Reading substitutions in a minibinder against mru_1801

The target is the UPF0146 protein mru_1801 from Methanobrevibacter: MWDDLEEYIENLSNDYSSKNNRKTKIVEIGVGKFQTISDHLRENENIELIMTDIDPANENVVKDDVFNPNMDIYKGADIIFSIRPPGEIQEAIMKIRDEIDCTLIIKPLFNEDLNIKAKGMKLKNYNRASFYIYQKE

The starting design is a 94-residue minibinder: NKGEKMKIISEEGNEAEVTEQELKNIIKIMENVGKKAIELSKKYNGDIFLKEMKEYVKKQVDEYLPYTSDAQVFMYDVQEDIVMSYIYELKKQQ

Backbone model:
């Protein structure tokens, strides 16, 4: 499933880069130790990628608290995504998305529902990947 | 030593450190979920099948892995991949 989620994000990114004639800016929020998707996406020349976490696992991750975000990190982002975000931070992630006006992708743990009350997050099944997306028009 | 942990890795690259007993319980969950997916696929499609399988996977994890959050996360990811692969293959037959 992780290869399919990565493929979906990469395809969307290439489409945005083509339409906008610039690199697509992506921010992954709350990466923890699982950085494989962002590491692969970073190899794409059409993507500018930033990883964030409140407790960075290595020097490749920018420290940021979604309850008190440094908005300079997110400014100009086309896509924000988060894998297995704790329920308590999901609404804070949506607030960042609303401020930036970008596409948001959230992949909850399989046993968990989306914990966002705002309308517009839609369930997407792409091959073997299942996730929620709020797509910028 | 029976309390020692071993590292396990799924085909998708999910990792966990588990005891021998946790590994036996993981194998049991996988067998039960596989059988349930076959059973429910005959009754349900798409979103209903996914909803029912999510509930079943939660029950299995709660029963067999009640105290181990690392093994639980691993098992939820692995079981999601199995369930979603089942849905994906069924759609290809249409």
């Amino acid at each position: 499933m992780w290869d399919d989620l990565e493929e979906y994000i990469e395809n969307l990114s290439n489409d945005y880069s083509s339409k906008n004639n610039r690199k697509t800016k992506i921010v992954e929020i709350g990466v923890g130790k699982f950085q494989t998707i962002s590491d692969h996406l970073r190899e794409n020349e059409n993507i500018e990628l930033i990883m964030t976490d409140i407790d960075p696992a290595n020097e490749n991750v920018v420290k940021d608290d979604v309850f008190n975000p440094n908005m300079d990190i997110y400014k100009g982002a086309d896509i924000i995504f988060s894998i297995r975000p704790p329920g308590e931070i999901q609404e804070a992630i949506m607030k960042i998305r609303d401020e930036i006006d970008c596409t948001l992708i959230i992949k909850p743990l399989f046993n968990e529902d989306l914990n966002i009350k705002a309308k517009g997050m839609k369930l997407k099944n792409y091959n073997r990947a299942s996730f929620y997306i709020y797509q910028k028009e | 030593n029976k309390g020692e942990k071993m590292k396990i890795i799924s085909e998708e690259g999910n990792e966990a450190e588990v005891t021998e007993q946790e590994l036996k319980n993981i194998i049991k969950i996988m067998e039960n979920v596989g059988k349930k997916a076959i059973e429910l696929s005959k009754k349900y499609n798409g979103d209903i099948f996914l909803k029912e399988m999510k509930e079943y996977v939660k029950k299995q994890v709660d029963e067999y892995l009640p105290y181990t959050s690392d093994a639980q996360v691993f098992m939820y990811d692995v079981q999601e991949d199995i369930v979603m692969s089942y849905i994906y293959e069924l759609k290809k037959q249409q």

The site consists mostly of target loops, including Met1, Lys33, Arg84, Leu109, Phe110, Asn111, Asn127 and Arg128, with Trp2 in a helix and Lys107 in a strand. The binder meets it with helix 3, part of helix 2, and a loop and strand around positions 12 to 14. All structures and changes in binding here come from computation, not experiment. Substitutions are always in the binder, and each mutant is built from and compared with the running best, initially the starting design.

1. Binder Asn14, in strand 2, hydrogen-bonds to target Trp2, and Asp81, in helix 3, to the backbone of target Met1. What do N14S and D81H do? Prediction: The mutant ranks better and becomes the running best. Both bonds survive, His81 also rests against Met1, and binder Asp77 reaches Trp2, although binder Glu12 loses its backbone bonds to the target. Added packing may explain the gain, but neither substitution is tested alone.

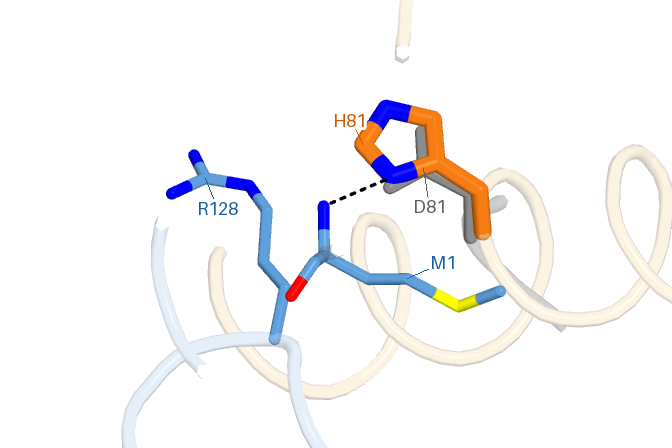
D81H beside target Met1 and Arg128, with the old side chain gray, the new one orange and target residues blue. Each close-up shows one of several predicted models, with close polar atoms joined by dashes; the text follows the consensus of the predictions, so the two can differ.

2. Tyr76, in helix 3, lies against target Leu109 and Asn111 and hydrogen-bonds to the latter, while His81 holds target Met1. How do Y76K and H81K fare? Prediction: Far worse, with no dependable placement on the target. Flexible, charged lysines probably replace the packing of two rings poorly.

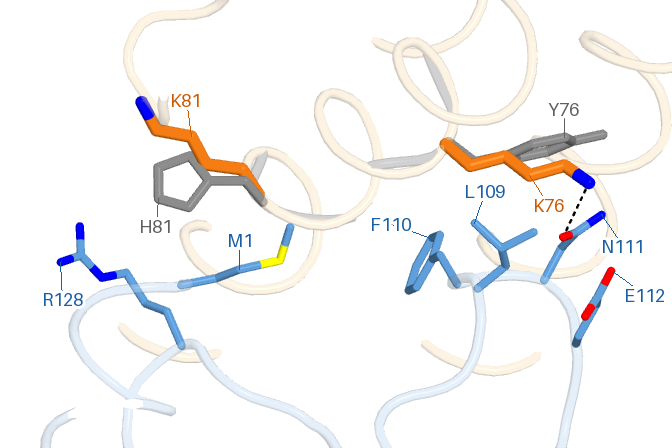
Y76K and H81K with target Met1, Leu109, Phe110, Asn111 and Arg128.

3. In helix 3, Asp77 forms a salt bridge with target Arg84 and touches Met1 and Trp2. Glu80 pairs with target Lys107 and touches Met1 and Phe110. What follows from D77E and E80Y? Prediction: The pair is computed to be strongly unfavorable, and the binding mode is uncertain. Tyrosine cannot supply the charge for Lys107, and a longer acid may misalign with Arg84.

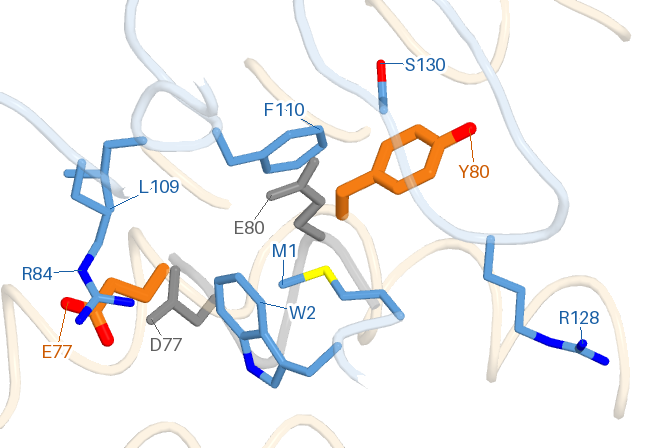
E80Y and D77E overlaid on the earlier design's pose, near target Met1, Arg84 and Phe110.

4. Glu12, in a loop, only grazes target Met1 and Trp2, and Tyr88, in helix 3, lies against target Asn127 and Arg128. What about E12L and Y88F? Prediction: Predicted affinity is lower. Both new residues keep the old contacts, but binder Ser14 and Asp77 lose Trp2, and His81 loses its packing with Met1. A looser hold on the target's N-terminus may be the cost.

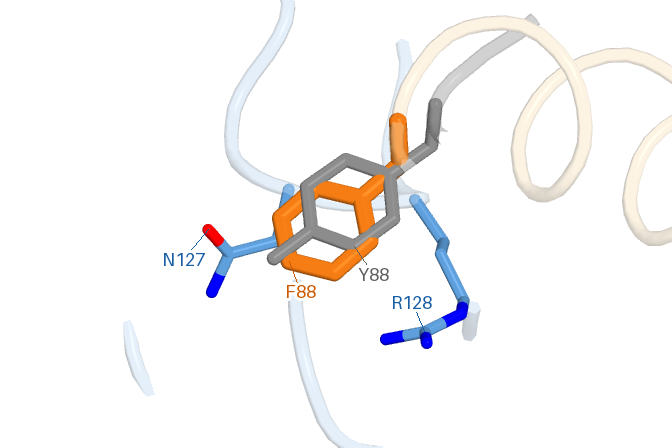
Y88F beside target Asn127 and Arg128.

5. Gly13, in strand 2, sits at the fringe of target Trp2 and Phe34. What happens when G13V accompanies Y88S, at the Asn127 and Arg128 contact? Prediction: The mutant ranks far worse and cannot be placed reliably. Serine likely leaves the ring's space empty, and valine may crowd the strand.

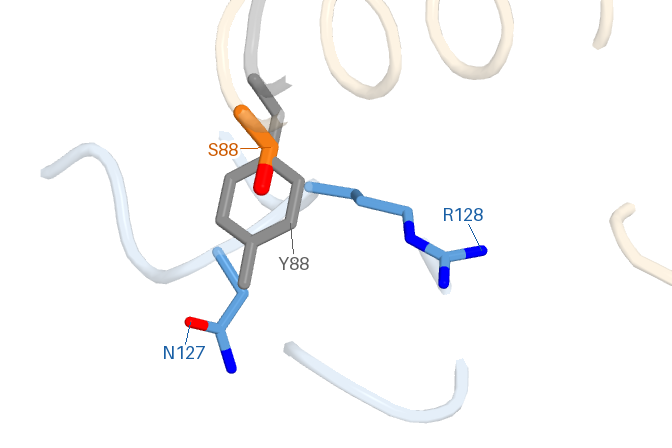
Y88S beside target Asn127 and Arg128.

6. Ser14 hydrogen-bonds to target Trp2, and Tyr88 covers target Asn127 and Arg128. How does leucine do at both, in S14L and Y88L? Prediction: It ranks worse. Leu14 trades the bond for packing with Trp2 and Phe34, Leu88 keeps the tyrosine's partners, and Glu12 regains its backbone bonds. However, binder Glu89 loses its salt bridge with Arg128 and His81 its packing with Met1, which may outweigh the gains.

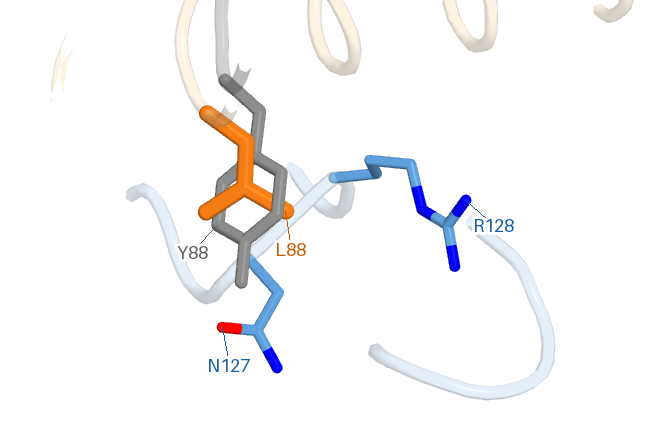
Y88L beside target Asn127 and Arg128.

7. His81 bonds to the target's Met1 backbone, and Ser85, a turn further along helix 3, bonds to and touches target Arg128. What is the effect of H81M and S85M? Prediction: The change is computed to be very unfavorable, leaving no trustworthy pose. Methionine probably cannot replace either hydrogen bond.

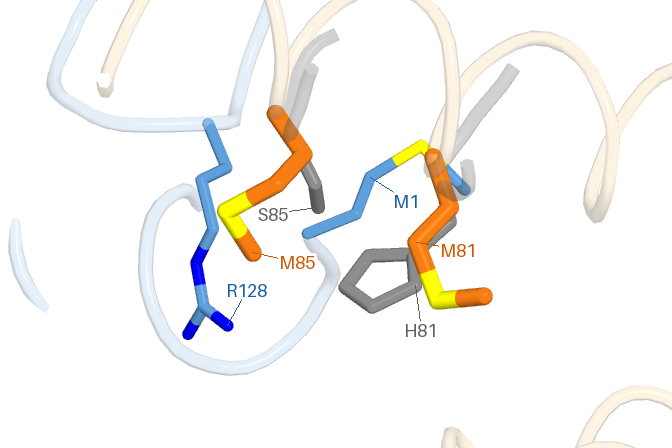
H81M and S85M with target Met1 and Arg128.

8. Leu50 and Lys54, in helix 2, flank target Phe110, while Glu80 pairs with target Lys107 and Ser85 with Arg128. How do L50I, K54N, E80K and S85G rank? Prediction: Far worse, with the complex poorly defined. Putting a positive charge opposite Lys107 is a plausible cause, though the four effects cannot be separated.

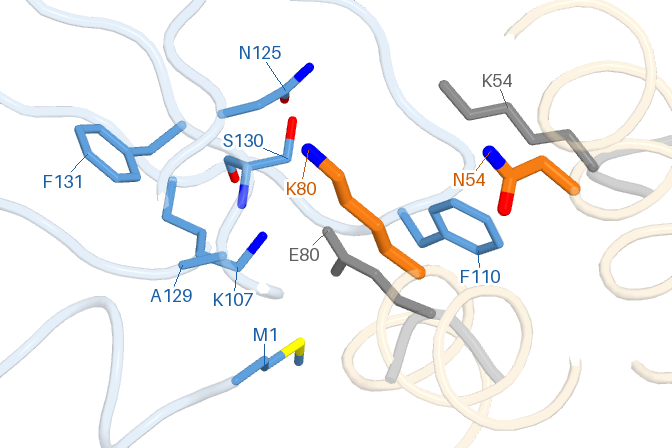
E80K and K54N overlaid on the earlier design's pose, near target Met1, Lys107 and Phe110.

9. Neither Asp62, in helix 2, nor Asp70, in helix 3, makes lasting contact with the target. What do D62K and D70E bring? Prediction: Predicted affinity is higher, and this mutant becomes the running best. Glu70 forms a salt bridge with target Lys33, presumably through its extra reach, while Lys62 stays clear. Binder Lys54 gains a bond to the Phe110 backbone and Lys58 meets Asn111, though Tyr76 loses its bond there. The new bridge is a likely contributor, but is not isolated.

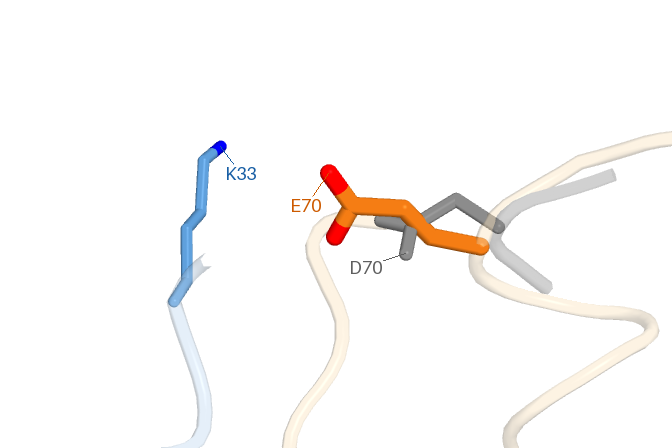
D70E beside target Lys33.

10. Lys58, in helix 2, touches target Asn111, while Asp77, Glu80 and His81 engage target Arg84, Lys107 and Met1 respectively. What comes of K58M, D77A, E80R and H81N? Prediction: The mutant ranks far worse, and its position on the target is unresolved. Removing both acids and adding an arginine probably spoils the match to this positive patch.

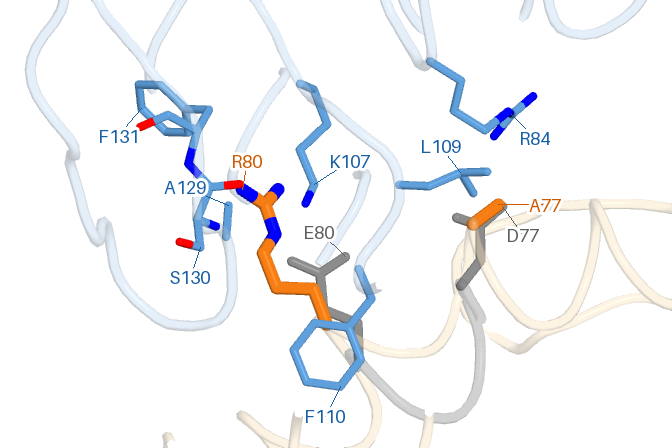
E80R and D77A overlaid on the earlier design's pose, near target Arg84, Lys107 and Phe110.

11. Leu50 touches target Phe110, Glu80 pairs with target Lys107, and Ser85 and Tyr88 both meet target Arg128. How do L50F, E80Y, S85D and Y88V perform? Prediction: They are computed to be highly unfavorable, without a credible pose. Asp85 might pair with Arg128 in principle, but losing the acid at 80 and the ring at 88 may swamp any benefit.

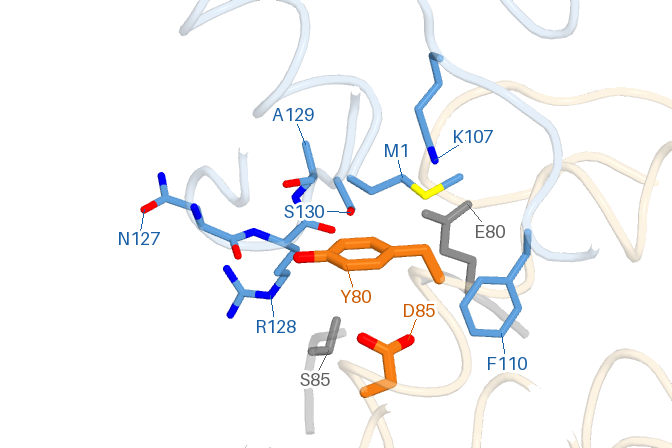
E80Y and S85D overlaid on the earlier design's pose, near target Lys107, Phe110 and Arg128.

12. Glu12 brushes target Met1 and Trp2, and Ser85 bonds to target Arg128. What does tryptophan do at both, in E12W and S85W? Prediction: Predicted affinity is much lower, and no binding mode stands out. A bulky indole may be a poor stand-in for the small hydroxyl beside Arg128.

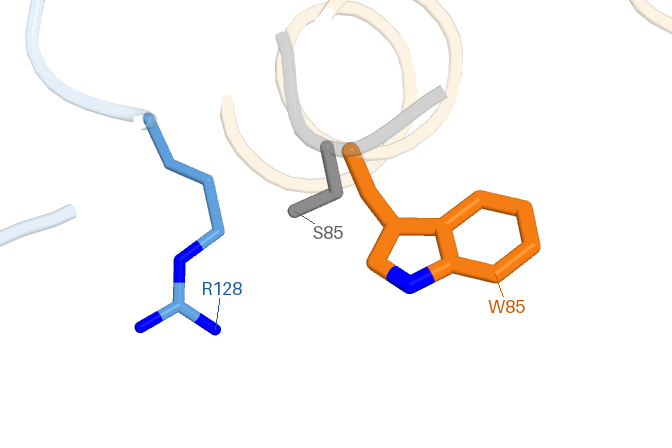
S85W beside target Arg128.

13. Leu50 and Lys54 touch target Phe110, with Lys54 also bonding to its backbone and pairing with target Asp113. Glu80 pairs with target Lys107, and binder Met84, in helix 3, touches Arg128. What about L50H, K54Y, E80D and M84R? Prediction: The mutant ranks far worse, with no reliable structure for the complex. Aspartate may fall short of Lys107, the new arginine may repel Arg128, and the fit around Phe110 may suffer.

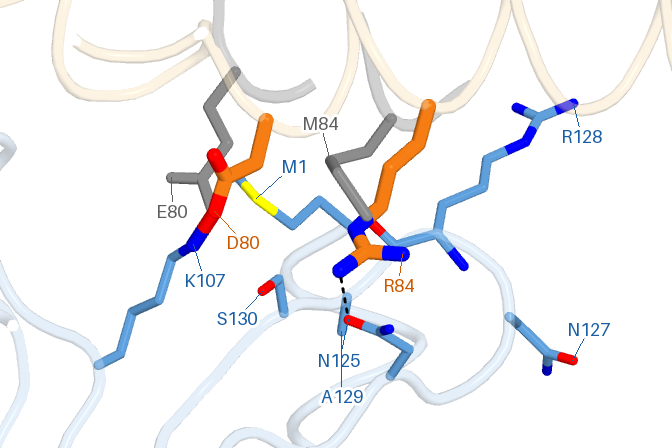
M84R and E80D with target Met1, Lys107, Arg128 and Ser130.

14. His81 and Ser85 hydrogen-bond to target Met1 and Arg128 respectively. Where do H81F and S85G rank? Prediction: Far worse than the running best. Phe81 touches both target residues but bonds to neither, and Gly85 hardly reaches Arg128. Binder Lys54 also loses its backbone bond to Phe110. Nonpolar contact apparently does not make up for the missing bonds.

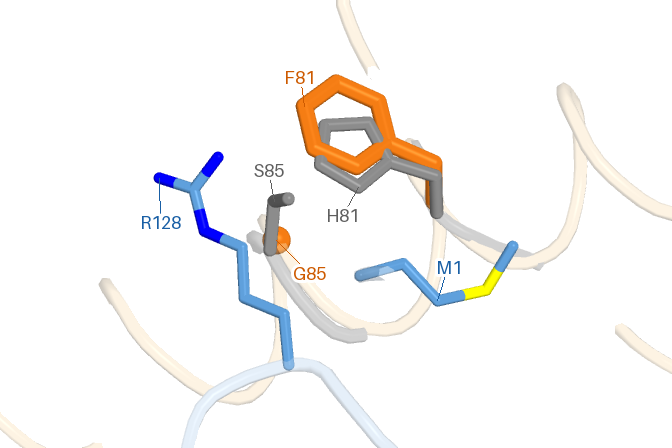
H81F and S85G with target Met1 and Arg128.

15. Val57, in helix 2, rests against target Phe110, and Ser85 bonds to target Arg128. What results from V57M and S85W? Prediction: The pair is computed to be strongly unfavorable. Trp85 touches Arg128 without a hydrogen bond. Met57 and Leu50 lose Phe110, and Lys54 loses its polar links to Phe110 and Asp113, although binder Gln79 now meets Phe110. Helix 2 seems to have lost much of its grip.

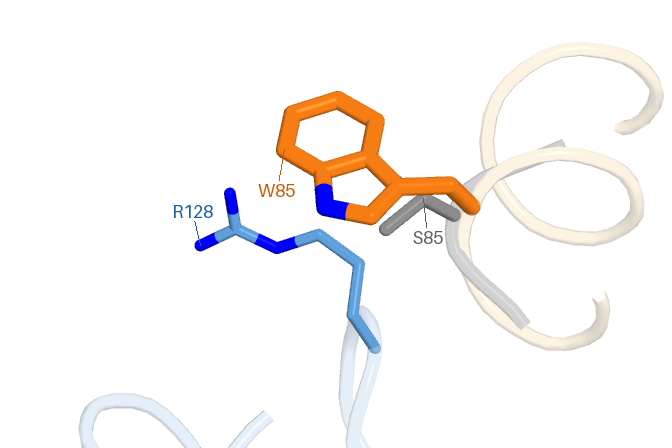
S85W beside target Arg128.

16. Loop residues Tyr67 and Thr68 have no stable target contact. In helix 3, Gln79 skims target Phe110 and Met84 touches target Arg128. What do Y67H, T68P, Q79H and M84Q do? Prediction: The mutant ranks better and becomes the running best. His67 and Pro68 remain off the target, His79 and Gln84 keep the old contacts, and Lys54 loses its backbone bond to Phe110. The contacts do not explain the gain.

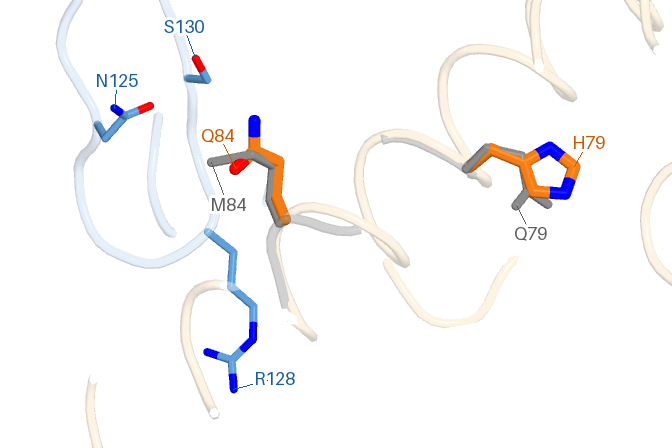
M84Q and Q79H with target Asn125, Arg128 and Ser130.

The overall best carries N14S, D62K, Y67H, T68P, D70E, Q79H, D81H and M84Q. It ranks far better than the start, and its predicted interface is confident.

Its sequence is: NKGEKMKIISEEGSEAEVTEQELKNIIKIMENVGKKAIELSKKYNGDIFLKEMKEYVKKQVKEYLPHPSEAQVFMYDVHEHIVQSYIYELKKQQ

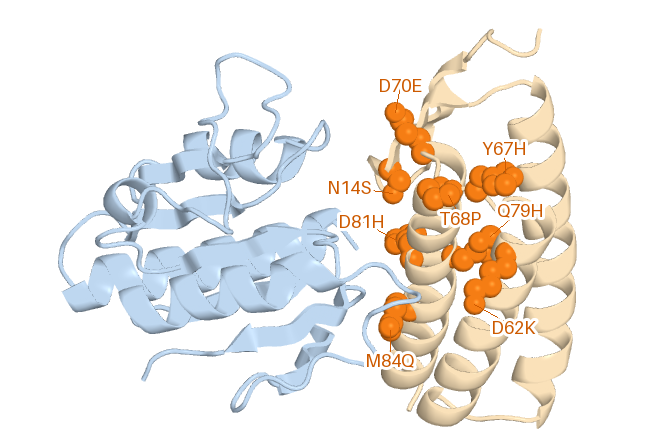
The whole final complex, with the target pale blue, the binder pale orange and side chains that differ from the start as orange spheres.

The predictions favor a binder that answers the target's positive charges with acids: Glu70 for Lys33, Asp77 for Arg84, Glu80 for Lys107 and Glu89 for Arg128. Target Phe110 is enclosed by the aliphatic parts of binder Leu50, Lys54, Val57 and Val83, while Val73 and Tyr76 cover target Leu109. At the target's N-terminus, the preferred residues hydrogen-bond: binder Ser14 to Trp2, and His81, which also packs, to Met1. Around target Arg128, the favored set is a small hydroxyl at 85, tyrosine at 88 and an uncharged side chain such as glutamine at 84.

The predictions argue against shortening, neutralizing or reversing the acid at 80, giving up the hydrogen bonds at 81 and 85, and replacing Tyr88. Because every mutant combines substitutions, these are recurring patterns, and no single residue's contribution is established.